# Design review: a minibinder for the Theionarchaea nucleotidyl transferase domain protein

The target is the polymerase nucleotidyl transferase domain-containing protein from a Theionarchaea archaeon.

Target sequence: MPITAEMEEIISYLSGRDDYAIFAGFAAFLHTGVEPSPDIDILIDLPEKVGKIMEDFLEKGWKRICYSSQHFVTGTVKNHDTTLDICFSPPACHALLPGRTTISYEGTPLLVITPEALFLTKMNQLTSPLRTDAKTARDRQVIEILRKKIEVSALRELLDNLEDSFWTLGWY
Starting binder sequence: MKKKKSKKEILVEELKALVEKAKDKFEEYEKQYEEIKKNGADNGGELNKIVQKIKKYKTKMKIYLLLLEEVEEKQ

Predicted starting complex, target first:
Amino acid sequence: MPITAEMEEIISYLSGRDDYAIFAGFAAFLHTGVEPSPDIDILIDLPEKVGKIMEDFLEKGWKRICYSSQHFVTGTVKNHDTTLDICFSPPACHALLPGRTTISYEGTPLLVITPEALFLTKMNQLTSPLRTDAKTARDRQVIEILRKKIEVSALRELLDNLEDSFWTLGWY
Amino acid sequence: MKKKKSKKEILVEELKALVEKAKDKFEEYEKQYEEIKKNGADNGGELNKIVQKIKKYKTKMKIYLLLLEEVEEKQ
């Protein structure tokens, strides 16, 4: 499994925290085994933590790529080809943080969005008009695995409770 | 007369209704988008809200269809 050393550094940093959930590509890897991109995306439960986590990674030698605090608070840090994206977004946090599950990765317990939440976000990404063919193939592979694992009633409940602002084009 | 429906039959009926509702809403907002675009009266705020609705109902429609197929294939 070709997880980069930089991704392992992120995983080590997240160990013991209870205020986040991994989503997107690395969540897909954790739930399905489909090979990850070199990026890790997290939702964080408070806006002020976005900048604090970025500062921790800057102290580790990572490079600041962007920070935005308009309506949602997002930050990106990078080391080599590995990116950590940190997001506080009320519609995403309200939808995706509840029920987050624990997945052990090589002895490290990680908090991850539910299979239903991941299925939703992957289906939402497939409606994007600018998705590349390679990413589309991986998304379909993830979806085919997830559709056999999800609880339909839980997914309906999730969909029924989504705020309209969740459907904004682009997650940040 | 009350004929008991299985849990699977109830779920299939509910998913079919959800697909139909999502499809109708998706088509409704697509028409609104095309009318605004055709008339050249582009109010950025109005079009953006319509695009959000199109995305919402297209995604719901695809989700419910895929779930319906899964339930029906597990005979």

Every structure and every binding verdict below is computed by structure prediction; none has been measured in the laboratory.

## The Ile63 contact and the Arg147 edge

Trial 1 makes the edit I63V on the starting design, which serves as the first reference, meaning the best design so far. Ile63 sits in the binder's second helix and packs against target residues Phe119, Leu120, Met123 and Leu159. I63V binding outlook: likely negative, by a plain margin, so the reference stays as it was. Val63 still meets Phe119 and Met123 and picks up Leu155, but loses Leu120 and Leu159. Nearby, the binder's Glu70 stops packing on the target's Arg147. The likely reason is size: valine is shorter than isoleucine and fills less of this greasy surface.

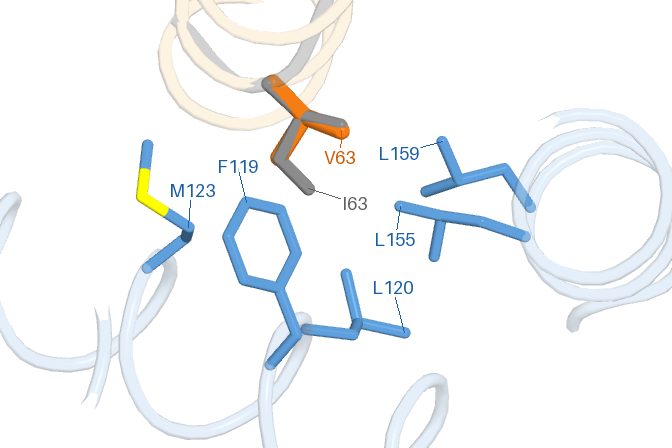
Close-up of I63V, with the old side chain in gray, the new one in orange and target residues Phe119, Leu120, Met123, Leu155 and Leu159 in blue. Only one of the repeated predictions is pictured each time, with dashes for its possible hydrogen bonds; only those that persist from model to model count as bonds in the text.

Trial 2 tests K56Y/E70W, both in helix 2. In the reference, Lys56 forms a salt bridge with the target's Asp164 and lies against Trp167, while Glu70 forms a salt bridge with Arg147 and packs on Arg147 and Lys148. Bottom line on K56Y/E70W: much poorer predicted binding, and neither edit is kept. The model gives no trustworthy placement for the variant, so its new contacts can't be read. Both edits swap a charged side chain for an aromatic one where the target offers an opposite charge, which may contribute, but the pair can't be separated.

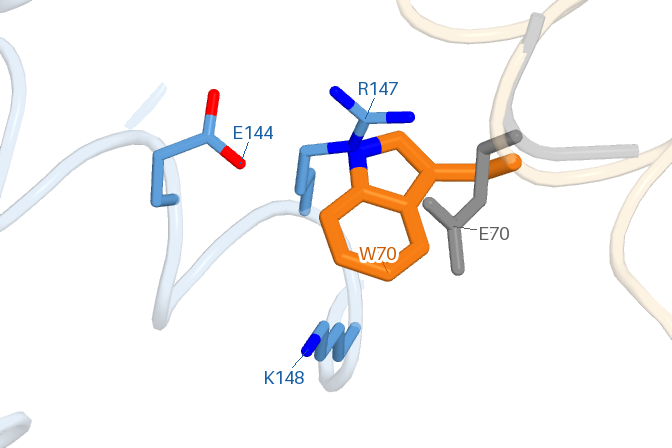
Close-up of E70W, laid onto the earlier design's pose, near target residues Glu144, Arg147 and Lys148.

Trial 3 returns to position 70 with E70K alone. The edit removes the acid that pairs with Arg147 and puts a positive charge in its place. Binding with E70K improves, according to the prediction, and the edit is carried forward. The side chain of Lys70 now hydrogen-bonds to the backbone of Arg147 and packs on Ile150 and Val152. Elsewhere, the binder's Lys60 reaches Trp167, Tyr64 hydrogen-bonds to Asp160 and Val71 packs on Val152, while Leu67 lets go of Ile150. A plausible reading is that lysine's long, partly greasy chain suits the nonpolar neighbors well enough to repay the lost salt bridge.

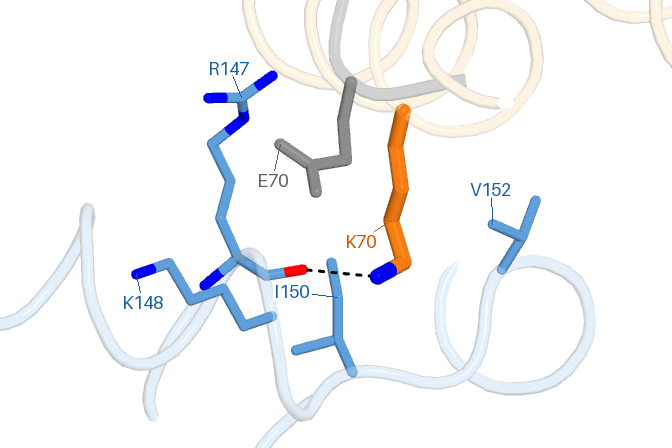
Close-up of E70K beside target residues Arg147, Lys148, Ile150 and Val152.

## The Asn124 edge and the Phe119 to Leu155 surface

Trial 4 combines K55Q/L66F on the updated reference. In helix 2, Lys55 only grazes the target's Asn124 and Thr127, and Leu66 packs on Met123. Flagging K55Q/L66F: the pair is probably a tighter binder than the reference, and both edits are carried forward. The Gln55 side chain hydrogen-bonds to Asn124 and to that residue's backbone, and also packs on Thr127 and Ser128. Phe66 covers Phe119, Arg147, Ile150 and Leu155. Some contacts shift nearby: Lys60 gains Leu159 and Leu67 gains Arg156, while Leu18 loses Arg156 and Ile63 loses Phe119. An amide on the polar edge and a large aromatic ring on the greasy surface are both sensible matches, though the trial can't say which matters more.

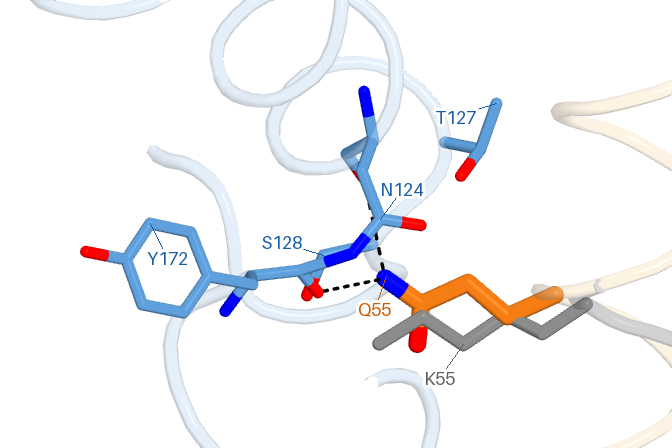
Close-up of K55Q near target residues Asn124, Thr127, Ser128 and Tyr172.

Trial 5 introduces F66P/L67V/K70A/Q75E. Phe66 has the contacts just described. Leu67 packs on Val152, Leu155 and Arg156, and Lys70 holds the Arg147 backbone while packing on Ile150 and Val152. Gln75, at the chain's end, has no steady contact with the target. Carrying F66P/L67V/K70A/Q75E, the binder is predicted to be badly impaired relative to the reference, which therefore stands. The variant's pose is too uncertain for its contacts to be described. Proline is a strong suspect because it tends to break helices, but the other edits also trim contacting side chains, and nothing here isolates any of them.

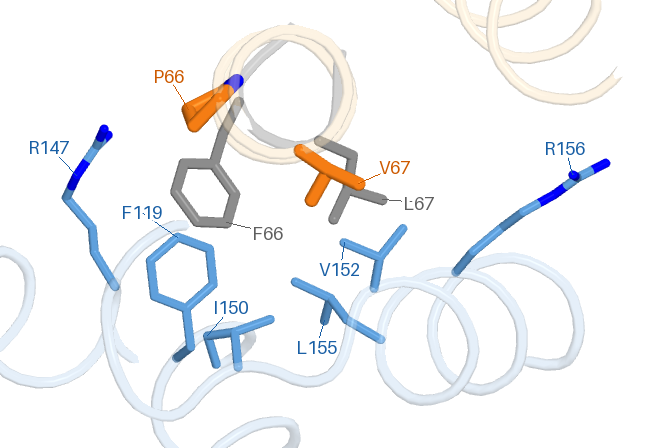
Close-up of F66P and L67V, laid onto the earlier design's pose, near target residues Phe119, Arg147, Ile150, Val152, Leu155 and Arg156.

## The Trp167 and Asp164 side

Trial 6 makes Q55V/K56A/E69Y/V71M, all in helix 2. Gln55 holds Asn124 through its hydrogen bonds and packs on Thr127 and Ser128. Lys56 pairs with Asp164 and lies on Trp167, Glu69 forms a salt bridge with Arg147, and Val71 packs on Val152. Against the target, the Q55V/K56A/E69Y/V71M variant is expected to perform worse than the reference, and the set is dropped. Val55 keeps Thr127 and Ser128 but loses Asn124, and Ala56 keeps only Trp167. Tyr69 makes slight contact with Arg147, and Met71 has no lasting contact. Lys62 gains a hydrogen bond to Thr127 but no longer packs on it, Thr59 loses its own hydrogen bond to Thr127, and Lys70 loses the Arg147 backbone. The lost polar and charged pairings probably explain much of the decline, without showing which edit costs most.

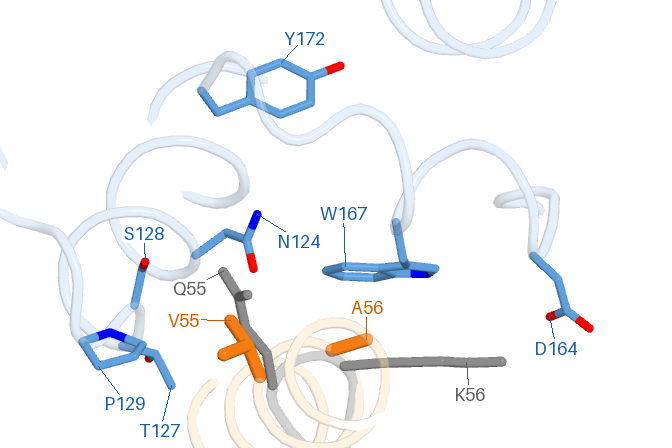
Close-up of Q55V and K56A near target residues Asn124, Thr127, Ser128, Pro129, Asp164, Trp167 and Tyr172.

Trial 7 applies K56Q/K60L/K62L/E73A. Beyond the Lys56 contacts already given, Lys60 packs on Leu159 and Trp167, Lys62 on Met123 and Thr127, and Glu73 forms a salt bridge with Arg147. K56Q/K60L/K62L/E73A binding outlook: likely positive, and all four edits are carried forward. Gln56 and Leu60 both pack on Trp167, Leu62 packs on Met123, and Ala73 touches nothing steadily. The binder's Lys53 takes up the salt bridge with Asp164, and Ile63 regains Phe119. In exchange, Gln52 loses Thr168, Tyr64 loses its hydrogen bond to Asp160, and Phe66 loses Leu155. Leucines may simply suit the nonpolar Trp167 and Met123 better than lysines do, though the four edits are not separated.

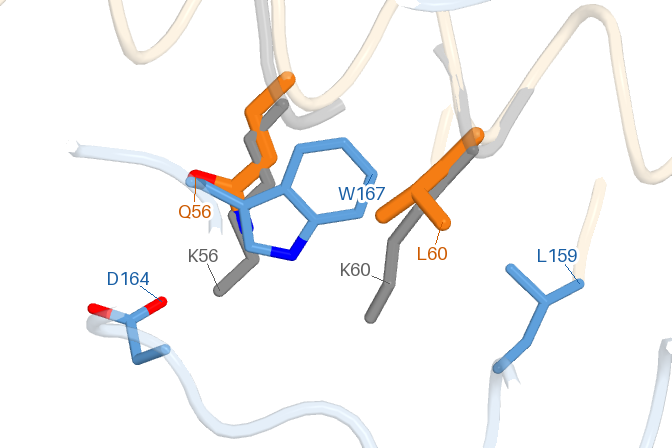
Close-up of K56Q and K60L near target residues Leu159, Asp164 and Trp167.

Trial 8 enlarges one of those new side chains with L60F. Leu60 packs on Trp167. Bottom line on L60F: poorer predicted binding, so Leu60 stays. Phe60 actually reaches more of the target, meeting Leu159, Leu162 and Trp167, and Leu11 gains Arg156 while Gln55 adds a hydrogen bond to Thr127. But Leu62 loses Met123, Leu67 loses Arg156 and Glu69 loses its salt bridge with Arg147. The bulkier ring may be disturbing its neighbors, so that its local gain is paid for elsewhere.

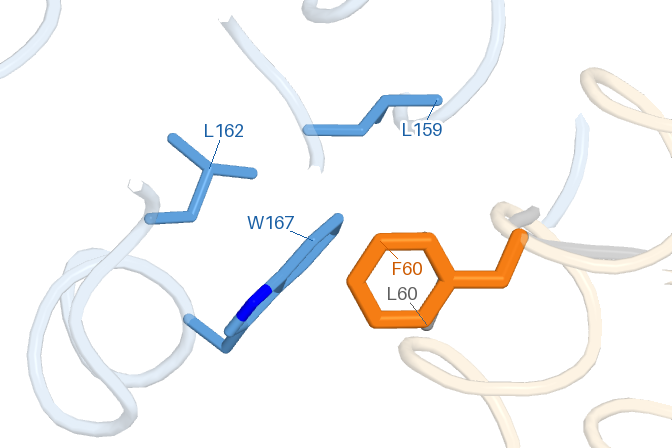
Close-up of L60F near target residues Leu159, Leu162 and Trp167.

Trial 9 tries K2L/Q52T/Q56K/E69A. Lys2, in a loop near the chain's start, has no steady contact. Gln52 just grazes Thr168, Gln56 packs on Trp167, and Glu69 pairs with Arg147. Binding with K2L/Q52T/Q56K/E69A holds at about the same predicted level, and the edits are not carried forward. Leu2 remains without contact, Thr52 packs on Trp167 and Thr168, and Lys56 regains the Asp164 salt bridge while keeping Trp167. Ala69 gives up Arg147. One salt bridge gained and one lost may roughly cancel.

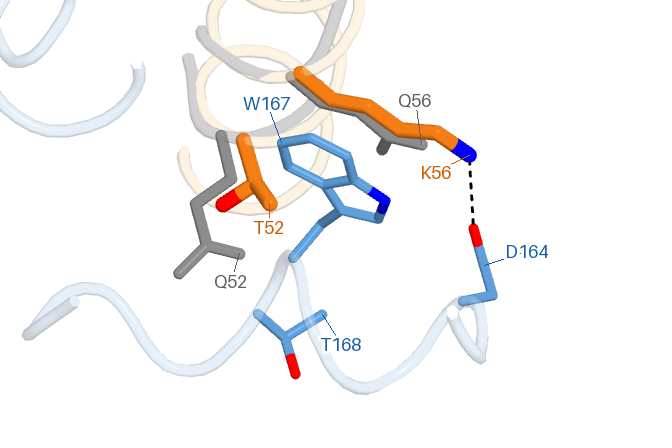
Close-up of Q56K and Q52T near target residues Asp164, Trp167 and Thr168.

## The end of helix 2, its core and the far helix

Trial 10 makes K74R, close to the end of helix 2, where Lys74 has no steady contact. Flagging K74R: it is probably indistinguishable from the reference, which is retained. Arg74 comes only lightly against Val152, and Gln55 loses one of its hydrogen bonds to Asn124. The edit preserves the positive charge at a marginal position, so a small effect is unsurprising.

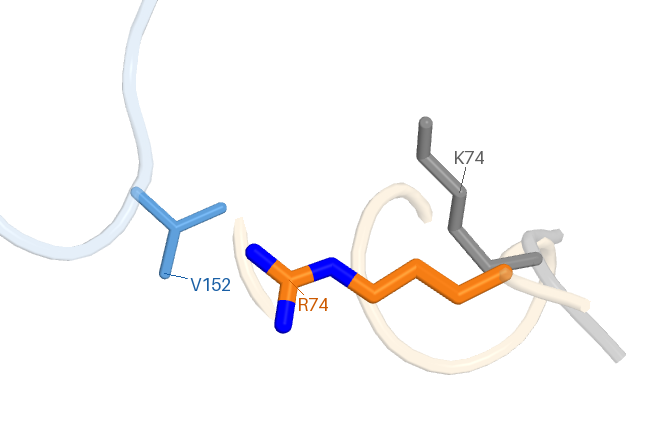
Close-up of K74R near target residue Val152.

Trial 11 changes four contacting residues together: L62W/I63F/L67V/V71I. Leu62 packs on Met123; Ile63 on Phe119, Leu120, Met123, Leu155 and Leu159; Leu67 on Val152, Leu155 and Arg156; and Val71 on Val152. Carrying L62W/I63F/L67V/V71I, the binder is predicted to be severely impaired relative to the reference, and none of the edits is kept. No reliable pose emerges from which to read new contacts. All four stay nonpolar, so altered size and shape are the likelier problem, but the blame can't be divided.

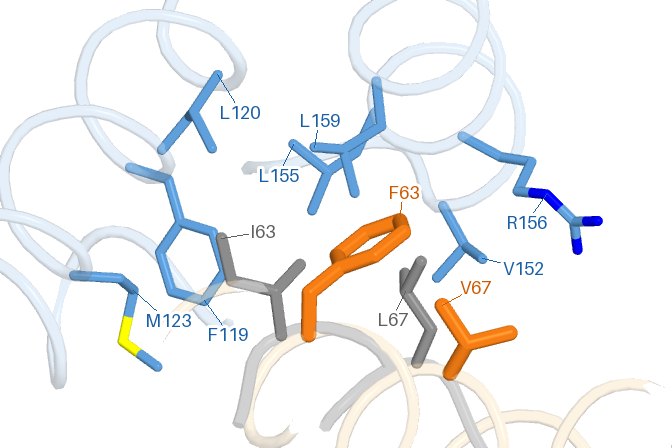
Close-up of I63F and L67V near target residues Phe119, Leu120, Met123, Val152, Leu155, Arg156 and Leu159.

Trial 12 moves to the first helix with Q32L. Gln32 has no steady contact with the target. Against the target, the Q32L variant is predicted to perform on par with the reference, which is left unchanged. Leu32 makes no steady contact either, which fits the lack of effect.

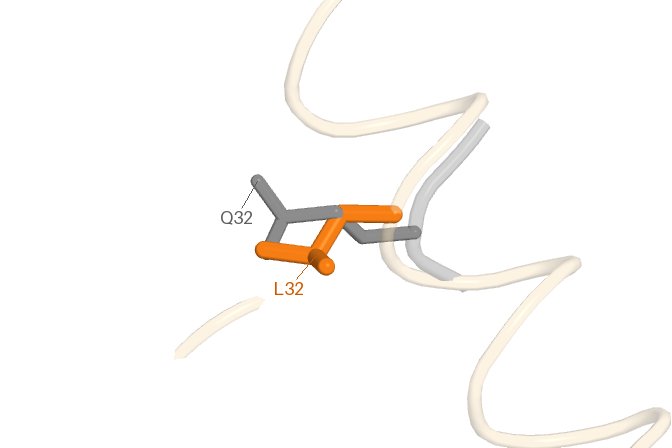
Close-up of Q32L, where no target residue lies close enough to be drawn.

## Trp167, Asn124 and Thr127 revisited

Trial 13 makes Q56L alone, replacing the glutamine that packs on Trp167. Q56L binding outlook: likely negative, and Gln56 is retained. Leu56 still packs on Trp167, but Lys53 loses its salt bridge with Asp164. A greasy side chain beside an acidic residue may be a poorer match than a polar one, even with the tryptophan contact intact.

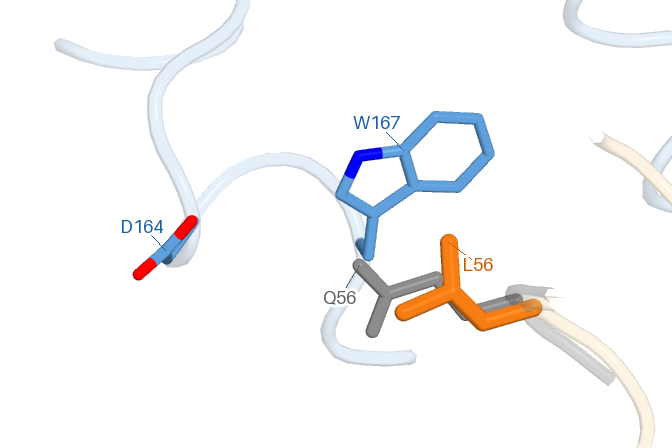
Close-up of Q56L near target residues Asp164 and Trp167.

Trial 14 pairs Q55A/K70D. Gln55 hydrogen-bonds to Asn124 and its backbone and packs on Asn124, Thr127 and Ser128; Lys70 hydrogen-bonds to the Arg147 backbone and packs on Val152. Bottom line on Q55A/K70D: far poorer predicted binding, and the reference stands. Ala55 merely skims its old partners, and Asp70 skims Val152 without pairing with Arg147. Leu67 also loses Arg156, and Val71 loses Val152. Both replacements are shorter and give up hydrogen bonds, a likely cause that the trial can't assign to either one.

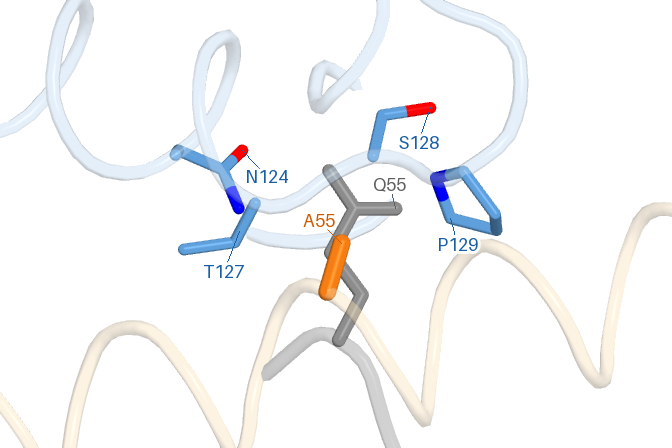
Close-up of Q55A near target residues Asn124, Thr127, Ser128 and Pro129.

Trial 15 makes K58E, reversing the charge of a helix 2 residue that packs on Thr127. Binding with K58E holds, by prediction, and the edit is not carried forward. Glu58 packs on Thr127 just as Lys58 does. Thr127 is uncharged, so the sign of the charge here probably matters little.

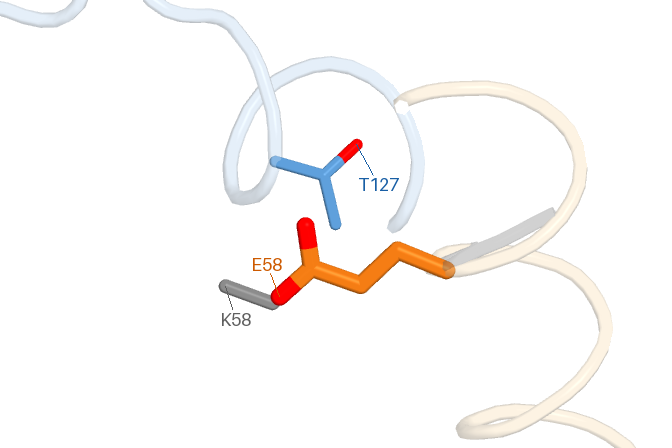
Close-up of K58E near target residue Thr127.

## The resulting design

The overall best is the design from trial 7, which carries K55Q/K56Q/K60L/K62L/L66F/E70K/E73A. It is predicted to bind far better than the starting design, with a confident modelled interface.

Final binder sequence: MKKKKSKKEILVEELKALVEKAKDKFEEYEKQYEEIKKNGADNGGELNKIVQKIQQYKTLMLIYLFLLEKVEAKQ

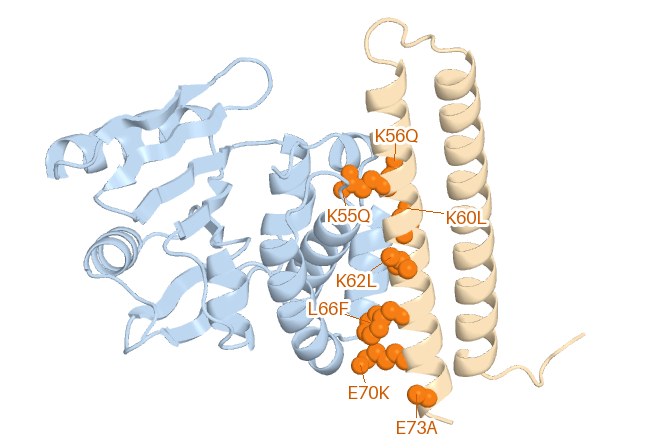
The whole final complex, with the target in pale blue, the binder in pale orange and the side chains that differ from the start as orange spheres.

## What this target wants from a binder

The predictions favor a binder whose second helix carries most of the interface. Its core needs well-fitted nonpolar side chains. Ile63 is the best supported: shortening it to valine is costly on its own, and phenylalanine appears only in a set that fails badly. Leu67 is worth keeping, since valine there occurs only in failing sets. Phe66 and Leu62 belong to improving sets, so their individual value is likely but unproven. At position 60, leucine is favored over phenylalanine.

Around that core, polar side chains should meet polar partners. Gln55 suits Asn124, and both sets that replace it with a small nonpolar residue do worse. At position 56, glutamine is favored over leucine, and lysine seems tolerable; Lys53 can then serve Asp164. Lys70 is a clear predicted gain over glutamate, while tryptophan, alanine and aspartate there appear only in losing sets.

Proline within helix 2 and wholesale changes to the core are best avoided. Not every salt bridge with Arg147 seems essential: E73A sits in an improving set and E69A in a neutral one. Positions 32, 58 and 74 look permissive for the edits tried, so they offer little leverage for strengthening the interface.